# Antibody Fv variants against Azotobacter vinelandii CyaY

The target is the iron-sulfur cluster assembly protein CyaY from Azotobacter vinelandii.

Target sequence: MSLTEARFHELIDDLQQNVEDVFEDSDLDVDLENSAGVLSVRFENGSQLILSRQEPLRQLWLAARSGGFHFDYDEAGGRWICDASGDSLGELLARVTLEQIGEELEFPEL

Starting Fv, numbered sequentially along each chain: VH: QVTLVESGGGVVQPGRSLRLSCAFSGFSLYTSVVGVGWIRQAPGKGLEWVAHIQGEDEKYYNPALKSRFTISRDNSKNTLYLQMNSLRAEDTAVYFCARIEWQNDWLFDYWGQGTTVTVSS VL: DIQMTQSPSFLSASVGDRVSITCKASQDIKNYVAWYQQKPGKAPKLLIHYASYLQSGVPDRFSGSGSGTDFTLTISSLQPEDFATYYCQQYYSTPWTFGQGTKLEIK

Predicted starting complex, target first:
């Protein structure tokens, strides 16, 4: 069924930490800021990725140069799935990072 | 603080070309989370999306117009352009310049006053 | 292309009334609906995105609901400044398309 509030926030905290770890472990010069539950990744070229949480919908929202993406958590697969395309969060993050800065990064199952 | 001002409208004959301009301030297209675009409204009719640019140069077009219309920008002048070729009577409309921004799910949150294009034979 | 059909096309109501405007999409668009208000001679104003999220500065008498194909804009207690034309817009896929509009007038 739907996620509890506590589990939703736990899942978002975990995914945000995983995303921060990917960028921190990279050789990329990025500015990471996590404030009030919103993670901002600013690249050297000035472009950004923004990951925010929408508690009433139990959704993760990703803001990228190519648009806004909205994700539901798939309990069976243990991943966040884009409600429009069916892509996983990891797939979309890799795609938008490549588009915005030309770098291929691997993201864990998100 | 966010402002958008359109210009370049006028009366033209069918088959001719026209270039619209939109001078904007209060934001920059150098970020990936802002864009600007064109929406038009024919007299007494509803709204129609024309084209927009996101970030530095990601361009999106209404497929019905893509063959005749070209969107472009000059970041040094904070100006958006719309080149309209092979104009037809149905292109008669008020053309609005508008901003898109990430917090509004990339929807048009600030609009200019519009510039009127009239295509008449 | 995704077609957005609004009803009614025209609505007459009194100050203080509760009014609703509906929008029907030609296919499932999840929650990818925005609502705009346009007064005569002015540019449209974005009111709501993602079906139900109010824009900053929009009075809380405005609300949006629905998902899938059927969406509703509701004004809980109509005020004199609310008389305008309202448009829904889908942004599920390009081309982004608008409903034909609903003109709301004072009775």
């Amino acid at each position: 069924m739907s996620l509890t509030e506590a589990r939703f926030h736990e899942l978002i905290d975990d995914l945000q930490q995983n995303v921060e770890d990917v960028f921190e472990d990279s050789d990329l010069d990025v500015d990471l800021e996590n404030s009030a539950g919103v993670l901002s990744v600013r690249f050297e070229n000035g472009s950004q990725l923004i990951l925010s949480r929408q508690e009433p919908l139990r959704q993760l929202w990703l803001a990228a140069r190519s648009g806004g993406f909205h994700f539901d958590y798939d309990e069976a697969g243990g991943r966040w799935i884009c409600d429009a395309s069916g892509d996983s969060l990891g797939e979309l993050l890799a795609r938008v990072t490549l588009e915005q800065i030309g770098e291929e990064l691997e993201f864990p199952e998100l | 603080q966010v402002t958008l001002v359109e210009s370049g409208g006028g009366v033209v004959q069918p088959g001719r070309s026209l270039r619209l301009s939109c001078a904007f301030s209060g934001f920059s297209l150098y970020t990936s989370v802002v864009g600007v675009g064109w929406i038009r409204q024919a007299p007494g009719k509803g709204l129609e999306w024309v084209a927009h640019i996101q970030g530095e140069d990601e361009k999106y077009y209404n497929p019905a117009l893509k063959s005749r219309f070209t969107i472009s920008r000059d970041n040094s002048k904070n100006t958006l352009y719309l080149q309209m070729n092979s104009l037809r009577a149905e292109d008669t409309a008020v053309y609005f310049c508008a901003r898109i921004e990430w917090q509004n799910d990339w929807l048009f949150d600030y609009w200019g006053q519009g510039t009127t294009v009239t295509v008449s034979s | 292309d995704i077609q957005m059909t609004q009803s009614p096309s025209f609505l007459s109501a009194s100050v203080g009334d509760r009014v609703s405007i509906t929008c029907k999409a030609s296919q499932d668009i999840k929650n990818y609906v925005a609502w705009y208000q346009q007064k005569p001679g002015k540019a449209p104003k974005l009111l709501i995105h993602y079906a139900s999220y109010l824009q900053s500065g929009v009075p809380d008498r405005f609300s949006g609901s629905g998902s899938g194909t059927d969406f509703t804009l509701t004004i809980s207690s109509l005020q004199p400044e609310d008389f305008a034309t309202y448009y829904c817009q889908q942004y599920y896929s390009t081309p982004w398309t608008f409903g034909q509009g609903t003109k709301l007038e004072i009775k």

All structures and effects described here are computational predictions, and none has been measured in the laboratory.

(1) The first mutant is VL H49W + Y53R. In the starting design, which is the initial reference, framework residue VL H49 rests against target W61, while VL Y53 in CDR-L2 contacts and hydrogen-bonds to target Q54. Predicted binding is essentially unchanged, and neither change is kept. VL W49 still meets target W61, and VL R53 retains the hydrogen bond without the packing. Elsewhere, VH V33 reaches target I50 and VL Y32 leaves target A84, so gains and losses may balance.

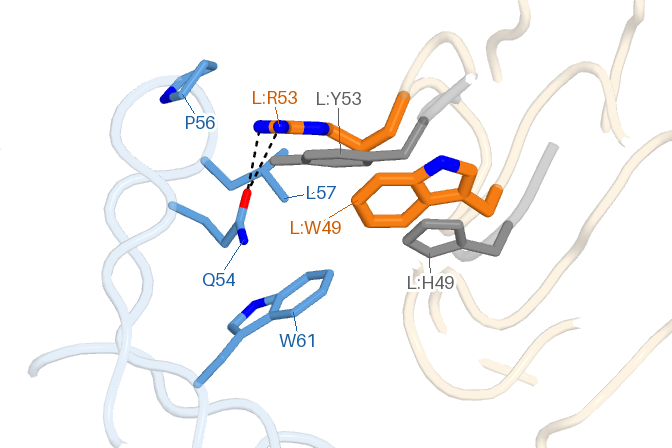
VL H49W + Y53R with target Q54, P56, L57 and W61, showing old side chains in gray, new ones in orange and target residues in blue. In every panel, a dashed line is a polar contact in that particular model; only those that persist from model to model count as bonds in the text.

(2) VL K30Y replaces a CDR-L1 lysine that only grazes target D83. The calculation disfavors this mutant, so the reference stands. The tyrosine lies against target D83 and A84 and hydrogen-bonds to the A84 backbone, and VH gains contacts with target G46 and R65. However, packing is lost between VL Y32 and target D83, VL Y50 and target L57, and VH S32 and target R65. The ring may gain its place by unsettling more useful neighbors.

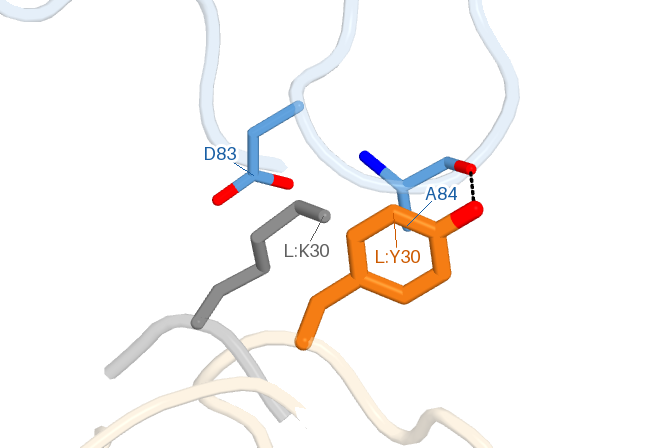
VL K30Y with target D83 and A84.

(3) VL H49Y + Y53E again changes the residues that contact target W61 and Q54, respectively. Predicted binding is greatly improved, and this mutant becomes the reference. VL Y49 packs against target W61, while VL E53 gives up target Q54 for L57. VH V33 gains target I50, as it does in mutant 1. Tyrosine may fit beside the target tryptophan better than histidine does, but the contacts do not explain so large an effect, and neither change can be credited alone.

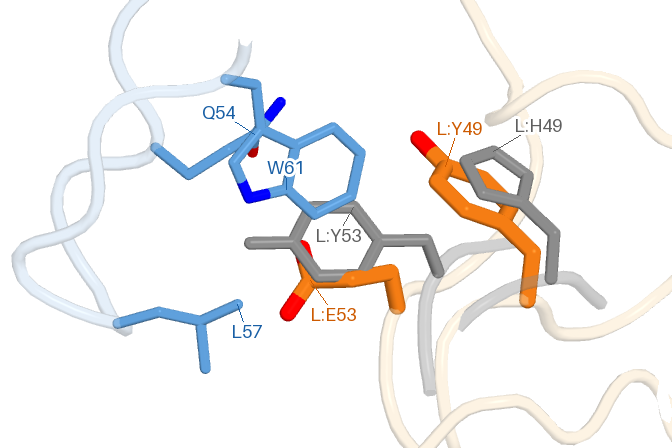
VL H49Y + Y53E with target Q54, L57 and W61.

(4) VH W106Q changes a CDR-H3 tryptophan that lies on target G67. Predicted binding is reduced, and the change is dropped. The glutamine finds no lasting partner. VH S32 also loses target S47, Q48 and R65, although VH T31 and V33 pick up contacts nearby. Glycine leaves the target backbone exposed, and a flat ring probably covers that surface better than a flexible amide.

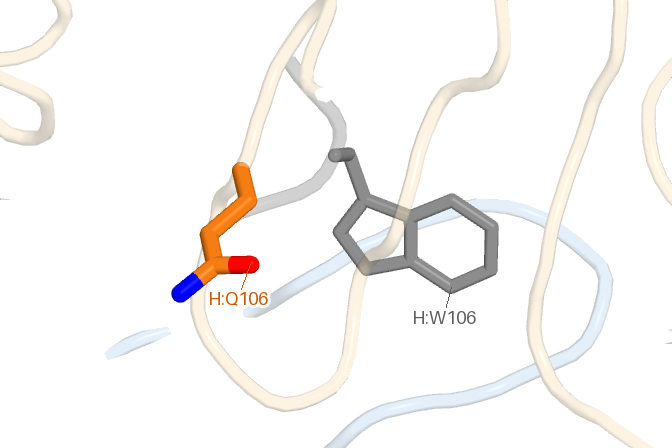
VH W106Q, with the old binder superimposed on the new pose and no target residue near enough to draw.

(5) VH W106Y replaces the same tryptophan over target G67 with a smaller ring. The calculation has no clear preference, and the reference is retained. The tyrosine covers target A63, G67 and G68 and hydrogen-bonds to the A64 backbone, while VH Q54 loses its bond to the target R65 backbone. That loss, or the cost of stripping water from the hydroxyl, may cancel the broader packing.

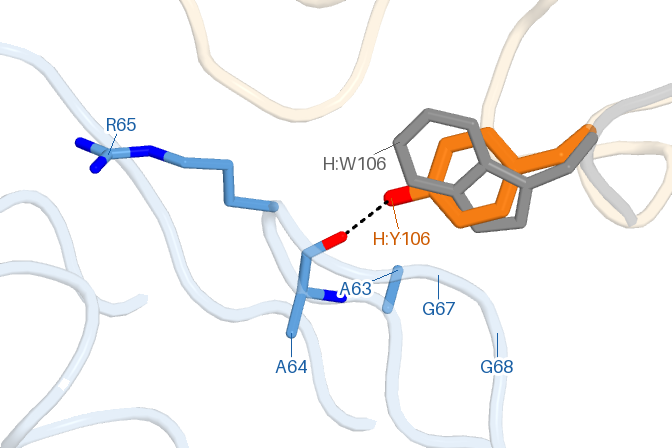
VH W106Y with target A63, A64, R65, G67 and G68.

(6) VL Y50Q changes a CDR-L2 tyrosine that packs against target L57, Q59, W61 and H70 and hydrogen-bonds to target Q59 and D83. The mutant is strongly disfavored by the calculation and is set aside. Its modelled complex is too uncertain for contacts to be assigned. Glutamine can form hydrogen bonds, but it presumably cannot replace a ring that spans so much of the site.

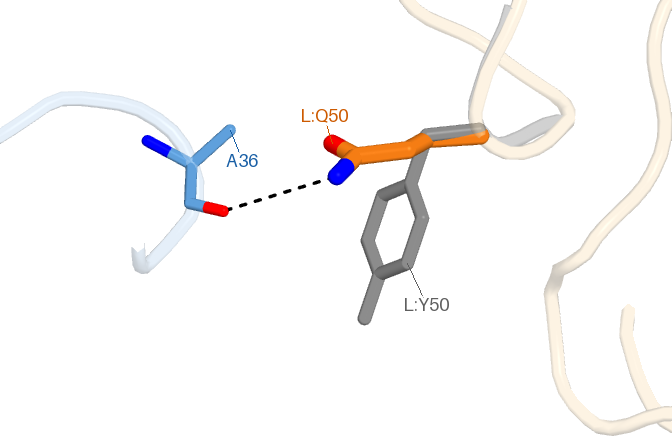
VL Y50Q with target A36, the old binder being superimposed on the new pose.

(7) VH W106F is another substitution of the tryptophan on target G67. Predicted binding improves slightly, making this the new reference. Phenylalanine covers target A63, G67 and G68, while VH T31 gains target Q48 and VH V33 gains target A63. These contacts also appear with tyrosine, which differs only by its hydroxyl. Taken together, the variants suggest that this patch suits an aromatic ring, with a small preference for a compact, nonpolar one.

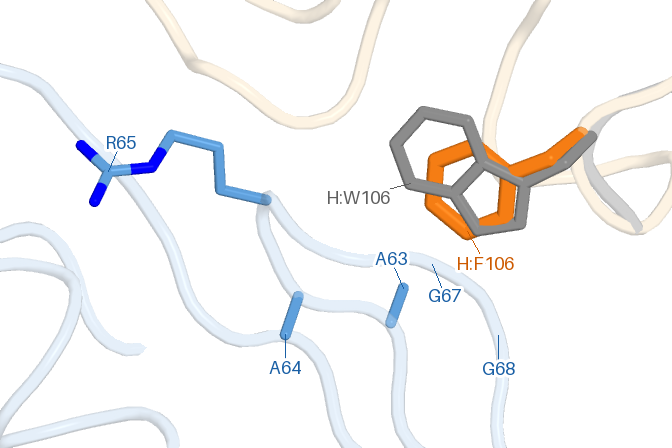
VH W106F with target A63, A64, R65, G67 and G68.

(8) VH D105S + VL Y49M changes two residues that touch target W61. VH D105, in CDR-H3, also contacts and hydrogen-bonds to target H70. Predicted binding is sharply reduced, and both changes are discarded. No reliable arrangement of the complex emerges. Serine may be too short to reach the histidine, and methionine lacks a ring to set against the tryptophan, but their effects cannot be separated.

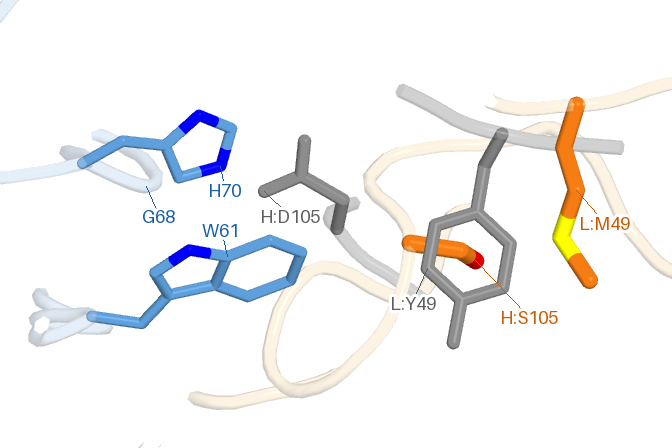
VH D105S + VL Y49M with target W61, G68 and H70.

(9) VL Y92A truncates a CDR-L3 tyrosine in marginal contact with target A84. Predicted binding is probably reduced, so the tyrosine stays. The alanine has no persistent target contact. VL K30 settles against target D83 and A84, while VL Y32 and Y50 lose their packing against target D83 and Q59, respectively. VL Y92 may therefore help indirectly, by keeping the other tyrosines in position.

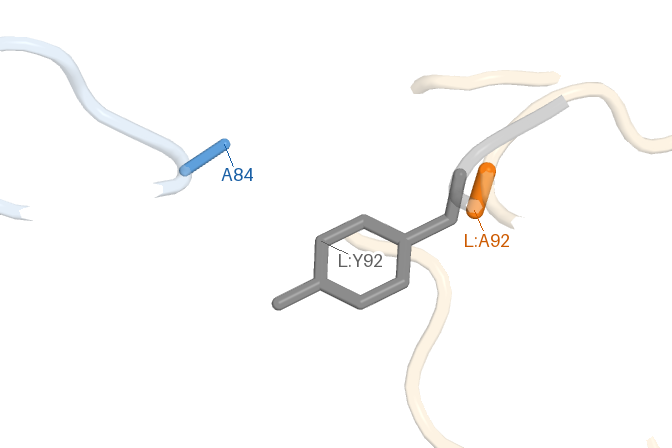
VL Y92A with target A84.

(10) VH V33L + E58Y changes a CDR-H1 valine that touches target Q48, I50 and A63 and a CDR-H2 glutamate that lies against target R65. With predicted binding about the same, the reference holds. The leucine adds target A64, and the tyrosine contacts and hydrogen-bonds to target R65. VH S32 loses its hold on target S47 and Q48, which may offset these additions.

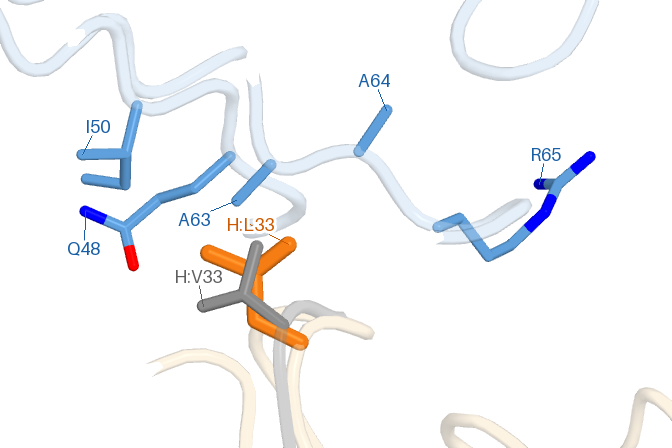
VH V33L with target Q48, I50, A63, A64 and R65.

(11) VH E58D + VL N31R shortens the glutamate beside target R65 and replaces a CDR-L1 asparagine that has no stable target contact. The calculation slightly favors the pair, which is carried forward as the reference. VH D58 forms a salt bridge with target R65, an interaction that the glutamate makes in the starting design but not in the preceding reference. VL R31 only brushes target L57. The salt bridge is a plausible source of the gain, although neither change is tested alone.

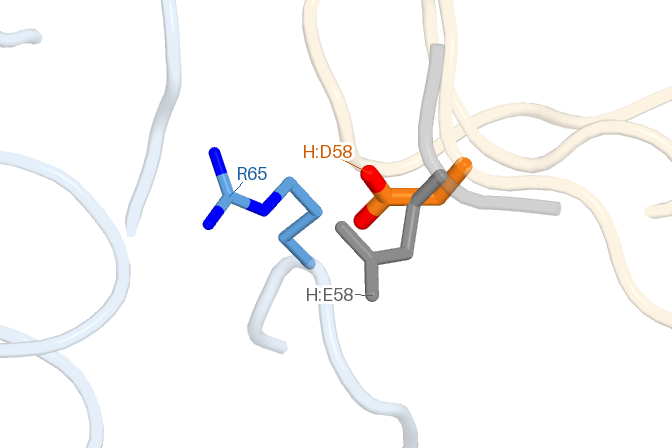
VH E58D with target R65.

(12) VH Y30Q replaces a CDR-H1 tyrosine resting on target G46. Predicted binding hardly moves, and the change is not adopted. The glutamine skims target G46 and S47, VH V33 gains target A64, and VL Y32 loses its packing against target D83. This ring appears to contribute much less than that of VL Y50.

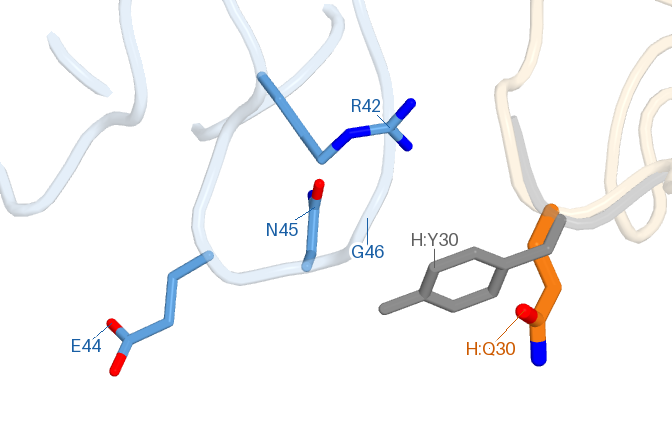
VH Y30Q with target R42, E44, N45 and G46.

(13) VL K30L changes a lysine that now lies against target A84. The mutant is neither favored nor disfavored by the calculation, and the lysine is kept. Leucine contacts target D83 and A84, VH Y30 hydrogen-bonds to the target N45 backbone, and VH V33 reaches target A64. Unlike tyrosine at this position, leucine leaves the contacts of VL Y32 and Y50 intact, which may be why it is tolerated.

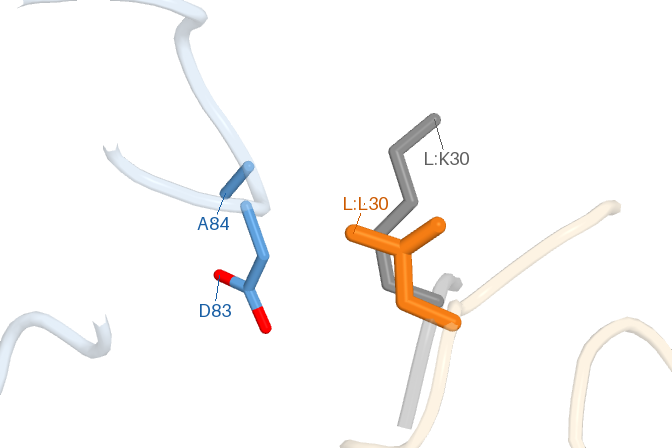
VL K30L with target D83 and A84.

(14) VH Y30N + S32N changes the tyrosine on target G46 and a serine that contacts target S47 and R65 and hydrogen-bonds to the Q48 backbone. Predicted binding is effectively unchanged, leaving the reference in place. VH N32 reproduces the serine's interactions, while VH N30 lightly touches target R42 and G46. VH T31 gains a hydrogen bond to target Q48 and VH W102 reaches target V38, but VH V33 and W102 both leave target A63, in what may be an even exchange.

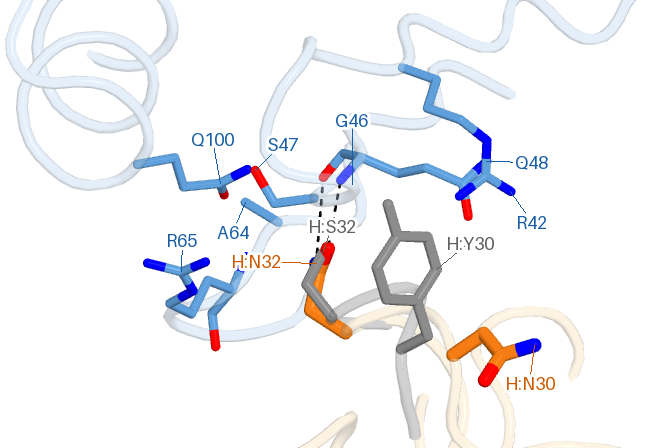
VH Y30N + S32N with target R42, G46, S47, Q48, A64, R65 and Q100.

The highest-ranked design is mutant 11, which carries VH E58D + W106F and VL N31R + H49Y + Y53E. Its predicted binding is greatly improved over the start, and its interface is modelled with confidence.

Final Fv: VH: QVTLVESGGGVVQPGRSLRLSCAFSGFSLYTSVVGVGWIRQAPGKGLEWVAHIQGEDDKYYNPALKSRFTISRDNSKNTLYLQMNSLRAEDTAVYFCARIEWQNDFLFDYWGQGTTVTVSS VL: DIQMTQSPSFLSASVGDRVSITCKASQDIKRYVAWYQQKPGKAPKLLIYYASELQSGVPDRFSGSGSGTDFTLTISSLQPEDFATYYCQQYYSTPWTFGQGTKLEIK

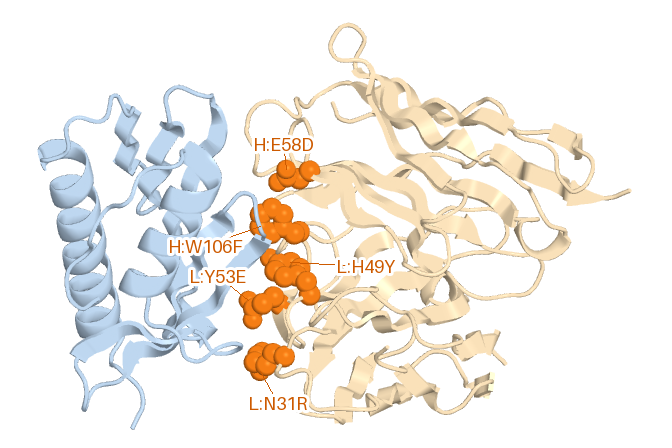
The final complex, with the target in pale blue, the Fv in pale orange and side chains that differ from the start as orange spheres.

The predictions favor a binder that sets tyrosines against the target surface formed by L57, Q59, W61, H70 and D83. VL Y50 is the clearest case, supplying both packing and hydrogen bonds, and it is joined by VL Y32 and Y49 and by the carboxylate of VH D105. The largest predicted gain comes from tyrosine at VL 49 together with glutamate at VL 53. Over target A63, G67 and G68, the calculation prefers an aromatic residue at VH 106, with phenylalanine narrowly ahead. Nonpolar VH V33 and W102 cover target I50 and A63, a small polar residue at VH 32 meets the target Q48 backbone, and aspartate at VH 58 appears to suit target R65.

The changes to avoid, on these predictions, are replacing the ring at VL 50 or VH 106 with a flexible polar side chain, removing VH D105 and VL Y49 together, placing tyrosine at VL 30, and probably truncating VL Y92. VH 30 tolerates smaller polar residues, and added contacts tend to bring no predicted benefit when established ones are lost in exchange.